# Side-chain replacements in a minibinder against a Bacilli acetyltransferase

The target is an acetyltransferase from Bacilli, or possibly one domain of it, and the binder is a helical protein of 71 residues. All structures, and all effects of sequence changes on binding, are computed rather than measured.

Target sequence: MNYIWNNDTLSLHDGDTLVAEIGFSTIDDGNTYVVERTWVSDAYRGQGIAGKITTTFITRVQEEGKKLLPLCTYTNKFMQKHPEYADLLAKK

Starting binder: SEEFIFDQMMDVMFAGGDPMEEKVTQITKVLKRNGVSKKTAKKLVKELLALVDDKKEAKEFYPLFLKEWNN

Computed backbone of the complex, before any changes:
């Protein structure tokens, strides 16, 4: 499976099939990523893929030295379950 | 590990738009295919439901899960 980064999405593909996607934007002059949606295809749900794509996204945010605002439900609950990432959260 | 199993459960609960009954079925399948005891399954489901904002939904989920587990 392959991850593809675009300007406003991180997508996971299995060949030609879209498996999962994170939709995002930026605020604070590009210093804060806003995670707006997290989606896993019905056929792939229940395999922990939302957690994997979210971890991939977070790793990129950390590498860039930026902050995260978890607007979508999945990412909000992920951050609650993973307090080790609390330093990444934007002050808003 | 329980962490890996929980990630699969969160996937079902929070990364899709399925009705509650389908989520119960899918979460029960995740727990059974991972070979956890009923005691562990109940613990993990309670931890998952603690994350659900709609507490009425959480209270409806748990009895349905117990029924599905016993089938």
């Amino acid at each position: 499976m392959n991850y593809i980064w675009n300007n406003d999405t991180l997508s996971l593909h299995d060949g030609d099939t879209l498996v999962a996607e994170i939709g995002f934007s930026t605020i604070d002059d590009g210093n804060t990523y806003v995670v707006e949606r997290t989606w896993v295809s019905d056929a792939y749900r229940g395999q922990g893929i939302a957690g994997k794509i979210t971890t991939t996204f977070i790793t990129r945010v950390q590498e860039e030295g930026k902050k995260l605002l978890p607007l979508c439900t999945y990412t909000n609950k992920f951050m609650q379950k993973h307090p080790e990432y609390a330093d990444l959260l934007a002050k808003k | 590990s329980e962490e890996f199993i929980f990630d699969q459960m969160m996937d079902v609960m929070f990364a899709g738009g399925d009705p509650m009954e389908e989520k119960v079925t899918q979460i029960t399948k995740v727990l059974k295919r991972n070979g956890v005891s009923k005691k562990t399954a109940k613990k993990l489901v309670k931890e998952l439901l603690a994350l659900v904002d709609d507490k009425k939904e959480a209270k409806e989920f748990y009895p349905l899960f117990l029924k599905e587990w016993n089938n």

The site on the target includes a loop, Arg45 to Gly48, that leads into a helix beginning with Ile49 and Ala50. Nearby lie the strand residues Thr38 and Val40, and a second helix bearing Tyr74, Lys77, Phe78 and Lys81, followed by His82. The binder faces this site mainly with its first helix.

Each variant is made from, and compared with, the incumbent, meaning the best design so far. Replacements are always in the binder.

## Variant 1: Asp53→Ser

The binder is changed by Asp53→Ser, and the predicted consequence is impaired binding. Asp53 sits in a binder loop and forms a salt bridge with target Lys77. Serine is shorter and uncharged, so loss of that pairing is a plausible cause, although the variant cannot be placed on the target with confidence. The starting design remains the incumbent.

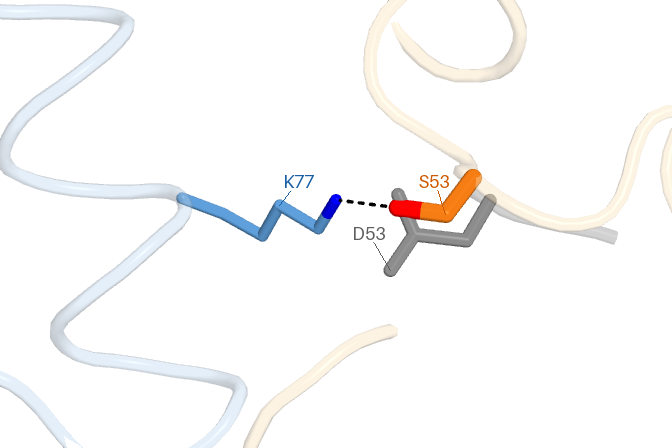
Asp53→Ser beside target Lys77, with the old side chain in gray, the new one in orange and target residues in blue. Only one of the repeated predictions is pictured each time, with dashes for its possible hydrogen bonds; some don't hold up in repeat predictions, and the text doesn't count them.

## Variant 2: Val12→Tyr + Asp53→Trp

Taken together, Val12→Tyr + Asp53→Trp appear to disfavor binding in the prediction. Val12, in the first helix, only grazes target Arg45 and Gly46. Tryptophan, like serine, removes the charge facing target Lys77, but no reliable arrangement emerges to show whether that or the added bulk is responsible. Neither replacement is kept.

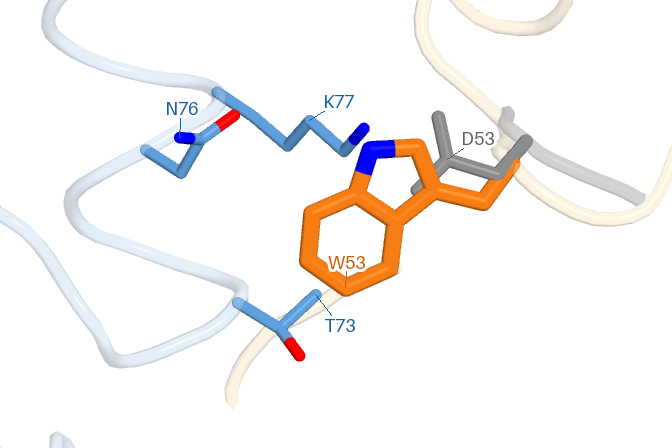
Asp53→Trp with target Thr73, Asn76 and Lys77.

## Variant 3: Asp18→Lys + Arg33→Tyr

Predicted binding with Asp18→Lys + Arg33→Tyr worsens sharply. In the incumbent, the loop residue Asp18 pairs with target Arg45 while lying near the like-charged target Asp42. Arg33, in the second helix, hydrogen-bonds to the backbone of target Gly46. Lysine could complement Asp42 but might repel Arg45. The variant's position is uncertain and the two effects cannot be separated. The incumbent stands.

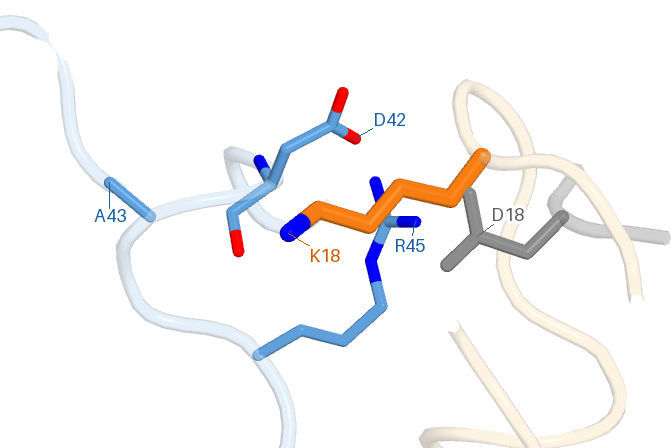
Asp18→Lys near target Asp42, Ala43 and Arg45, with the variant superimposed on the earlier design's pose.

## Variant 4: Gln8→Met + Arg33→Lys + Leu51→Glu

Bearing Gln8→Met + Arg33→Lys + Leu51→Glu, the binder is predicted to bind much less strongly. The replacements affect the packing of Gln8 against target Gly46 and Gln47, the bond from Arg33 to target Gly46, and a third-helix residue, Leu51, whose backbone bonds to target Lys77. Without a dependable model of the complex, this variant alone cannot assign the loss. The set is discarded.

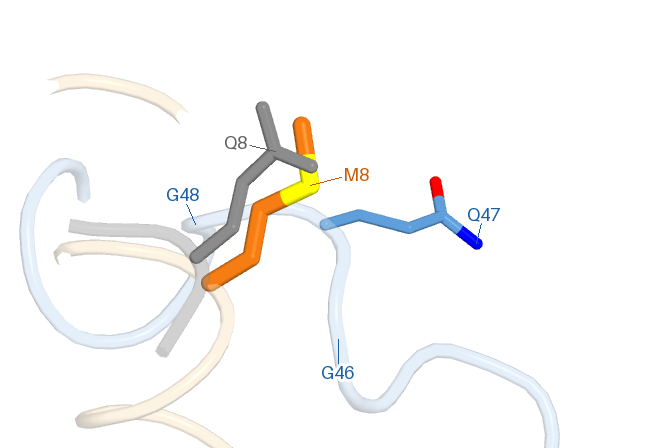
Gln8→Met beside target Gly46, Gln47 and Gly48.

## Variant 5: Asp11→Glu

The replacement Asp11→Glu has no net effect on predicted binding. Asp11, in the first helix, hydrogen-bonds to the target backbone from Gly46 through Ala50. Such a site, where backbone NH groups gather at the start of a helix, generally suits a carboxylate.

Glutamate preserves these bonds and extends its packing to target Val40, Arg45, Ile49 and Ala50. Binder Met10 gains contact with target Phe78, while binder Ala15 stops packing on Val40. The gains and losses may offset each other, and Asp11 stays for now.

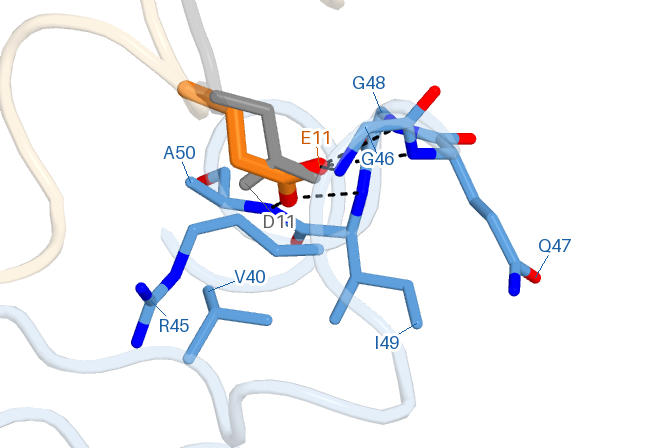
Asp11→Glu with target Val40 and the segment from Arg45 to Ala50.

## Variant 6: Gln8→Met + Arg33→Lys

As a pair, Gln8→Met + Arg33→Lys appear to be binding-neutral in the model. Methionine lies against target Gly46 and Gln47 as glutamine does. Lys33 makes no persistent contact, which suggests that the arginine's bond to Gly46 is dispensable. The incumbent is unchanged.

This variant differs from variant 4 only in retaining Leu51, so Leu51→Glu accounts for the large predicted loss in that background. Because the contact at position 51 uses the backbone, the glutamate may act indirectly, perhaps by disturbing the binder's own packing.

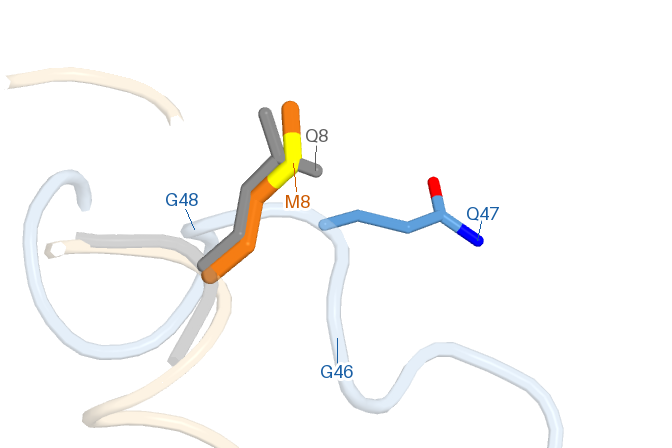
Gln8→Met against target Gly46, Gln47 and Gly48.

## Variant 7: Phe6→Tyr + Asp7→Tyr + Val30→Thr

Modelled binding with Phe6→Tyr + Asp7→Tyr + Val30→Thr worsens. In the first helix, Phe6 rests on target Lys81 and Asp7 brushes target Gly48 and His82. Val30, in the second helix, is only marginally in touch with target Gly46. A ring at position 7 might crowd the interface, but the variant has no well-defined placement to confirm this. None of the three is retained.

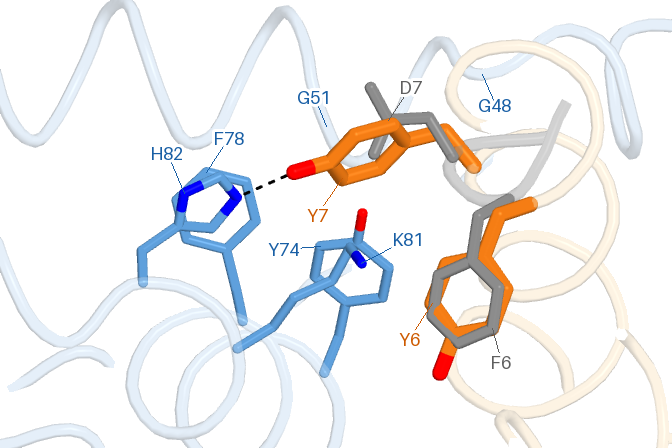
Phe6→Tyr and Asp7→Tyr among target Gly48, Gly51, Tyr74, Phe78, Lys81 and His82.

## Variant 8: Ala15→Ile

Bearing Ala15→Ile, the binder is predicted to bind more strongly. Ala15, in the loop after the first helix, packs on target Val40 and Tyr74 and makes a backbone hydrogen bond with Val40. Isoleucine keeps the packing and also reaches target Thr38, Arg45 and Ala50, while its backbone bonds to Arg45 instead. Binder Asp18 also no longer lies close to target Asp42.

The larger, branched side chain probably fills a largely nonpolar hollow that alanine leaves partly empty. This variant becomes the incumbent.

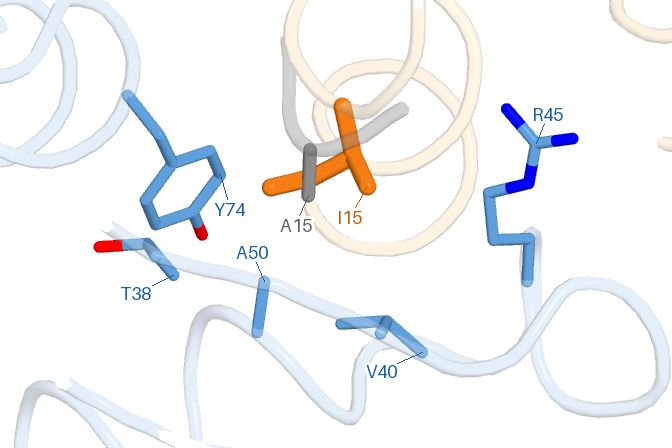
Ala15→Ile among target Thr38, Val40, Arg45, Ala50 and Tyr74.

## Variant 9: Glu3→Arg + Phe4→Tyr + Phe6→Met

The binder is changed by Glu3→Arg + Phe4→Tyr + Phe6→Met, all in the first helix, and predicted binding is impaired. Whereas Glu3 scarcely reaches target His82, arginine hydrogen-bonds to it and forms a salt bridge with target Glu84. Tyr4 loses the faint contact of Phe4 with target Gln47, and Met6 takes over the packing on target Lys81.

Deeper in the interface, binder Met10 loses contact with target Tyr74. New polar contacts at the rim may not repay that loss, although no single replacement can be blamed. The incumbent is retained.

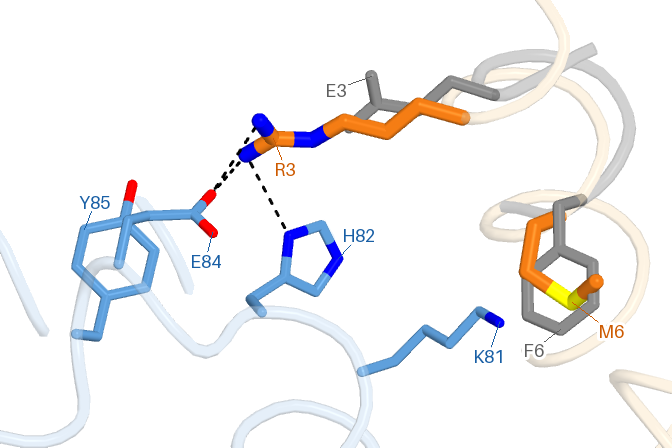
Glu3→Arg and Phe6→Met near target Lys81, His82, Glu84 and Tyr85.

## Variant 10: Asp7→Glu + Phe14→Leu

In combination, Asp7→Glu + Phe14→Leu appear to disfavor binding as modelled. The longer Glu7 forms hydrogen bonds with target Tyr74 and His82, which aspartate does not. Leu14, in the first helix, still meets target Tyr74 and Lys77, but offers less surface than the flat phenylalanine ring. Binder Asp11 also loses its bond to the backbone of target Ile49. These drawbacks may outweigh the new bonds, and the pair is not adopted.

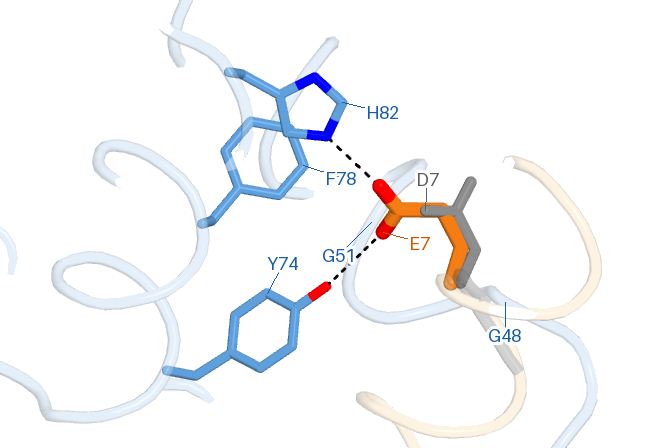
Asp7→Glu with target Gly48, Gly51, Tyr74, Phe78 and His82.

## Variant 11: Gln8→Met + Asp11→Glu

Predicted binding with Gln8→Met + Asp11→Glu improves. Met8 maintains the packing on target Gly46 and Gln47. Glu11 keeps the backbone bonds from Gly46 through Ala50 and adds packing on target Val40, Arg45 and Ala50. Binder Phe4, Met10 and Phe14 gain contact with target Lys52, Phe78 and Thr73, respectively, while binder Arg33 releases Gly46.

Both replacements appear earlier in neutral variants. The benefit may therefore depend on their combination or on Ile15, which is now present. Both are carried forward in the new incumbent.

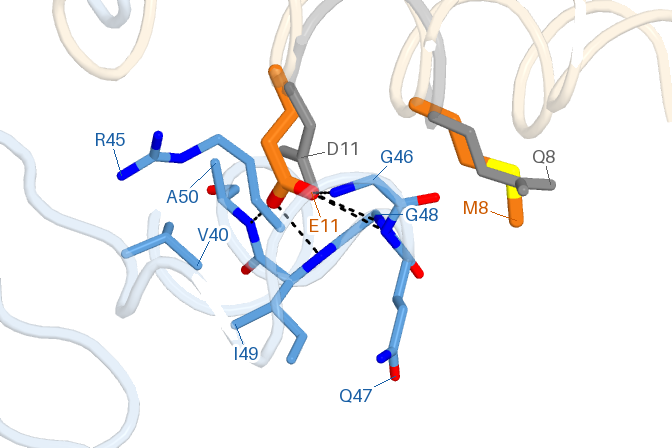
Gln8→Met and Asp11→Glu with target Val40 and the segment from Arg45 to Ala50.

## Variant 12: Asp7→Glu + Glu60→Ala

With Asp7→Glu + Glu60→Ala, the binder is expected to bind more strongly. Asp7 only skims target Tyr74 and His82, whereas glutamate, one methylene longer, hydrogen-bonds to both and packs on target Phe78. Position 60, in the fourth helix, makes no lasting contact as either residue.

The contacts point to Glu7, although an indirect contribution from Ala60 is not excluded. They also cast suspicion on Leu14 in variant 10, where Glu7 forms the same bonds in a different background. This variant becomes the incumbent.

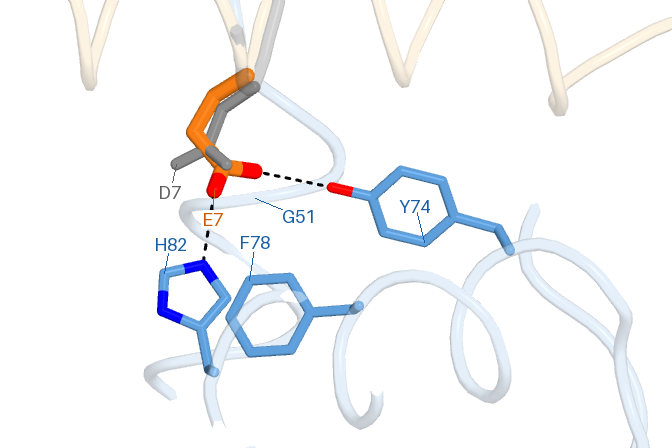
Asp7→Glu with target Gly51, Tyr74, Phe78 and His82.

## Variant 13: Leu51→Asn + Asp53→Asn

The binder is changed by Leu51→Asn + Asp53→Asn, and a severe impairment of binding is predicted. Asn51 keeps the backbone bond to target Lys77, but Asn53 offers that lysine only a neutral hydrogen bond in place of a salt bridge. Binder Met10 loses contact with Lys77 and binder Ile15 with target Arg45, despite a new salt bridge between binder Glu47 and target Lys81.

The result agrees with the earlier losses on removing the charge at position 53 or making position 51 polar, and either could contribute. The incumbent stands.

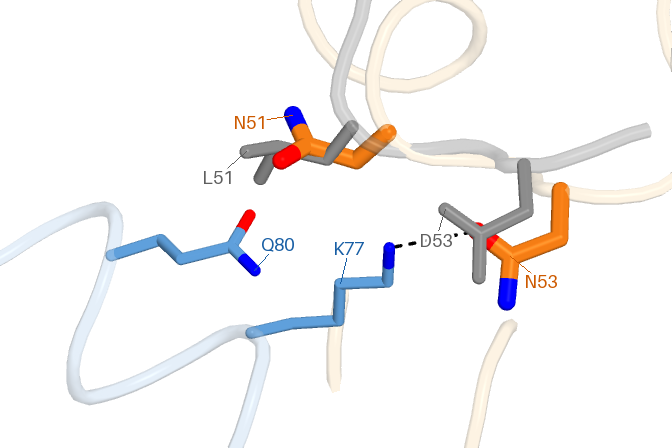
Leu51→Asn and Asp53→Asn near target Lys77 and Gln80.

## Variant 14: Glu11→Gln + Phe14→Tyr

Taken together, Glu11→Gln + Phe14→Tyr appear to disfavor predicted binding strongly. Glutamine removes the charge that faces the target backbone from Gly46 to Ala50. Tyrosine adds a hydroxyl to the ring that rests on target Thr73, Tyr74 and Lys77. Either small change could be disruptive, and the variant's placement is too uncertain to distinguish them. Neither is kept.

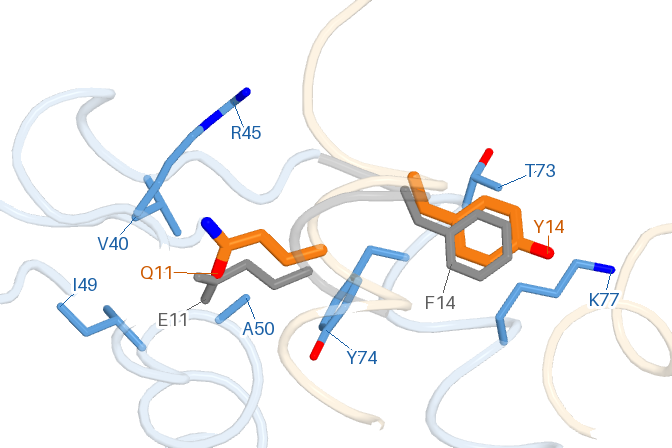
Glu11→Gln and Phe14→Tyr with target Val40, Arg45, Ile49, Ala50, Thr73, Tyr74 and Lys77.

## Variant 15: Glu11→Val + Phe14→Glu

Computed binding with Glu11→Val + Phe14→Glu worsens greatly. The valine side chain cannot accept hydrogen bonds from the target loop, and glutamate puts a charge where an aromatic ring packs against target Tyr74. The complex is not reliably modelled, so both explanations remain inferences. The incumbent is unchanged.

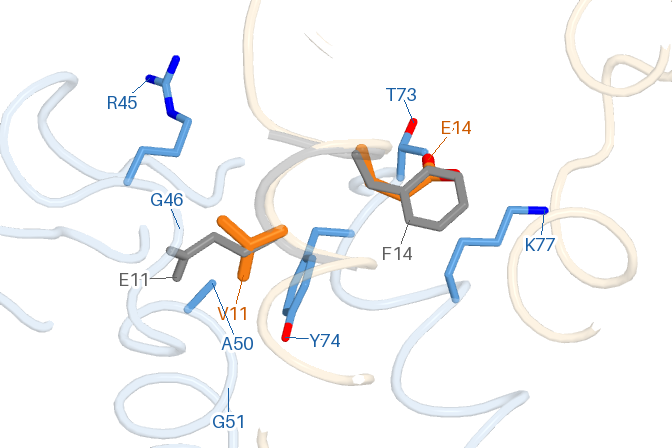
Glu11→Val and Phe14→Glu near target Arg45, Gly46, Ala50, Gly51, Thr73, Tyr74 and Lys77, with the variant superimposed on the earlier design's pose.

## Variant 16: Met10→Leu + Phe14→Glu + Ile15→Val

Bearing Met10→Leu + Phe14→Glu + Ile15→Val, the binder is predicted to bind far less strongly. Leu10, in the first helix, keeps target Tyr74 and Lys77 but lacks methionine's reach to Phe78 and Lys81. Glu14 loses target Thr73, and Val15 loses target Thr38, Arg45 and Ala50 while picking up Trp39. Binder Glu7 also gives up its bond to Tyr74.

Although Glu11 is present, the nonpolar packing around it is thinned at every replaced position, which probably explains the decline. The set is discarded.

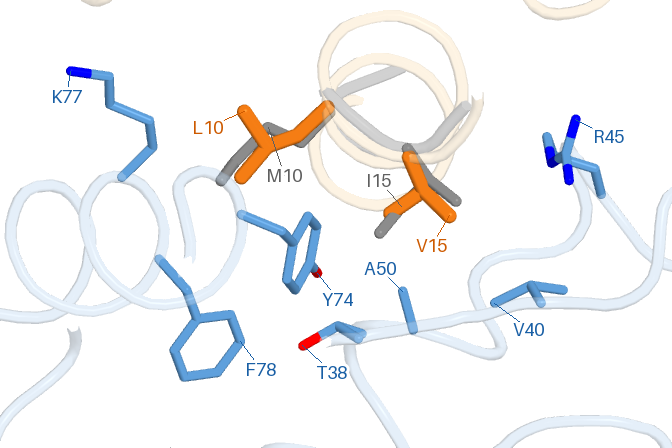
Met10→Leu and Ile15→Val with target Thr38, Val40, Arg45, Ala50, Tyr74, Lys77 and Phe78.

## Variant 17: Glu2→Asp + Phe4→Glu + Trp69→Phe

The binder is changed by Glu2→Asp + Phe4→Glu + Trp69→Phe, and predicted binding is enhanced. Position 2, in the first helix, and position 69, in the fourth, have no stable contact with the target before or after. Glu4 abandons the packing of Phe4 on target Gly48 and Lys52, and binder Phe14 loses target Thr73. The contacts do not explain the gain. All three replacements enter the new incumbent.

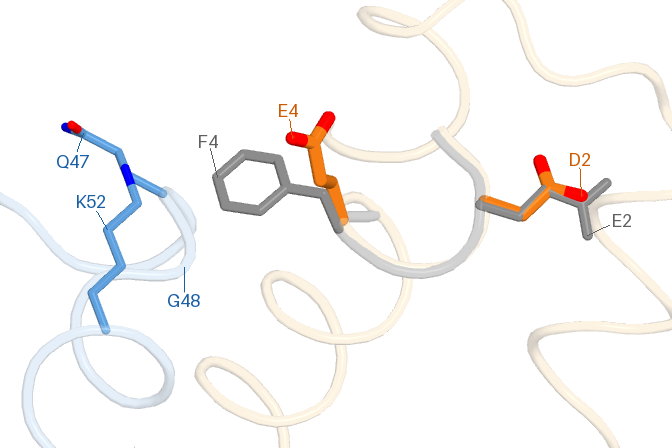
Glu2→Asp and Phe4→Glu with target Gln47, Gly48 and Lys52.

## The resulting design

Variant 17 is the best design overall, with a confidently modelled interface and far better predicted binding than the starting binder. It carries Glu2→Asp + Phe4→Glu + Asp7→Glu + Gln8→Met + Asp11→Glu + Ala15→Ile + Glu60→Ala + Trp69→Phe.

Final binder: SDEEIFEMMMEVMFIGGDPMEEKVTQITKVLKRNGVSKKTAKKLVKELLALVDDKKEAKAFYPLFLKEFNN

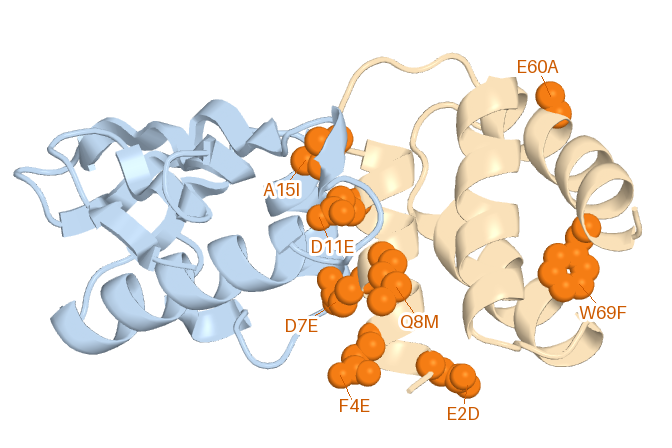
The final complex, with the target in pale blue, the binder in pale orange and side chains that differ from the start as orange spheres.

## What the target asks of a binder

The predictions favor acidic side chains at three binder positions. Position 11 presents a carboxylate to the target backbone from Gly46 to Ala50, where aspartate and glutamate both fit and glutamate packs more widely. Glutamate at position 7 reaches target Tyr74 and His82, and aspartate at position 53 pairs with target Lys77.

Around these, the predictions favor ample nonpolar side chains. The clearest case is Ile15, which covers target Thr38, Val40, Arg45, Ala50 and Tyr74 and is the only replacement to improve predicted binding alone. Phe14 and Met10 lie against target Tyr74 and Lys77, Phe6 against Lys81, and Met8 against Gly46 and Gln47. Leu51 is best retained, although it meets Lys77 through its backbone. The bond from binder Arg33 and the packing of binder Phe4 appear expendable.

The predictions disfavor removing the charge at position 11 or 53, making position 51 polar, replacing Phe14, and trimming the packing at positions 10 and 15. Most of these cautions rest on combined replacements, and only Asp53→Ser and Leu51→Glu are isolated. Added contacts at the rim are no assurance of better predicted binding when central packing is lost.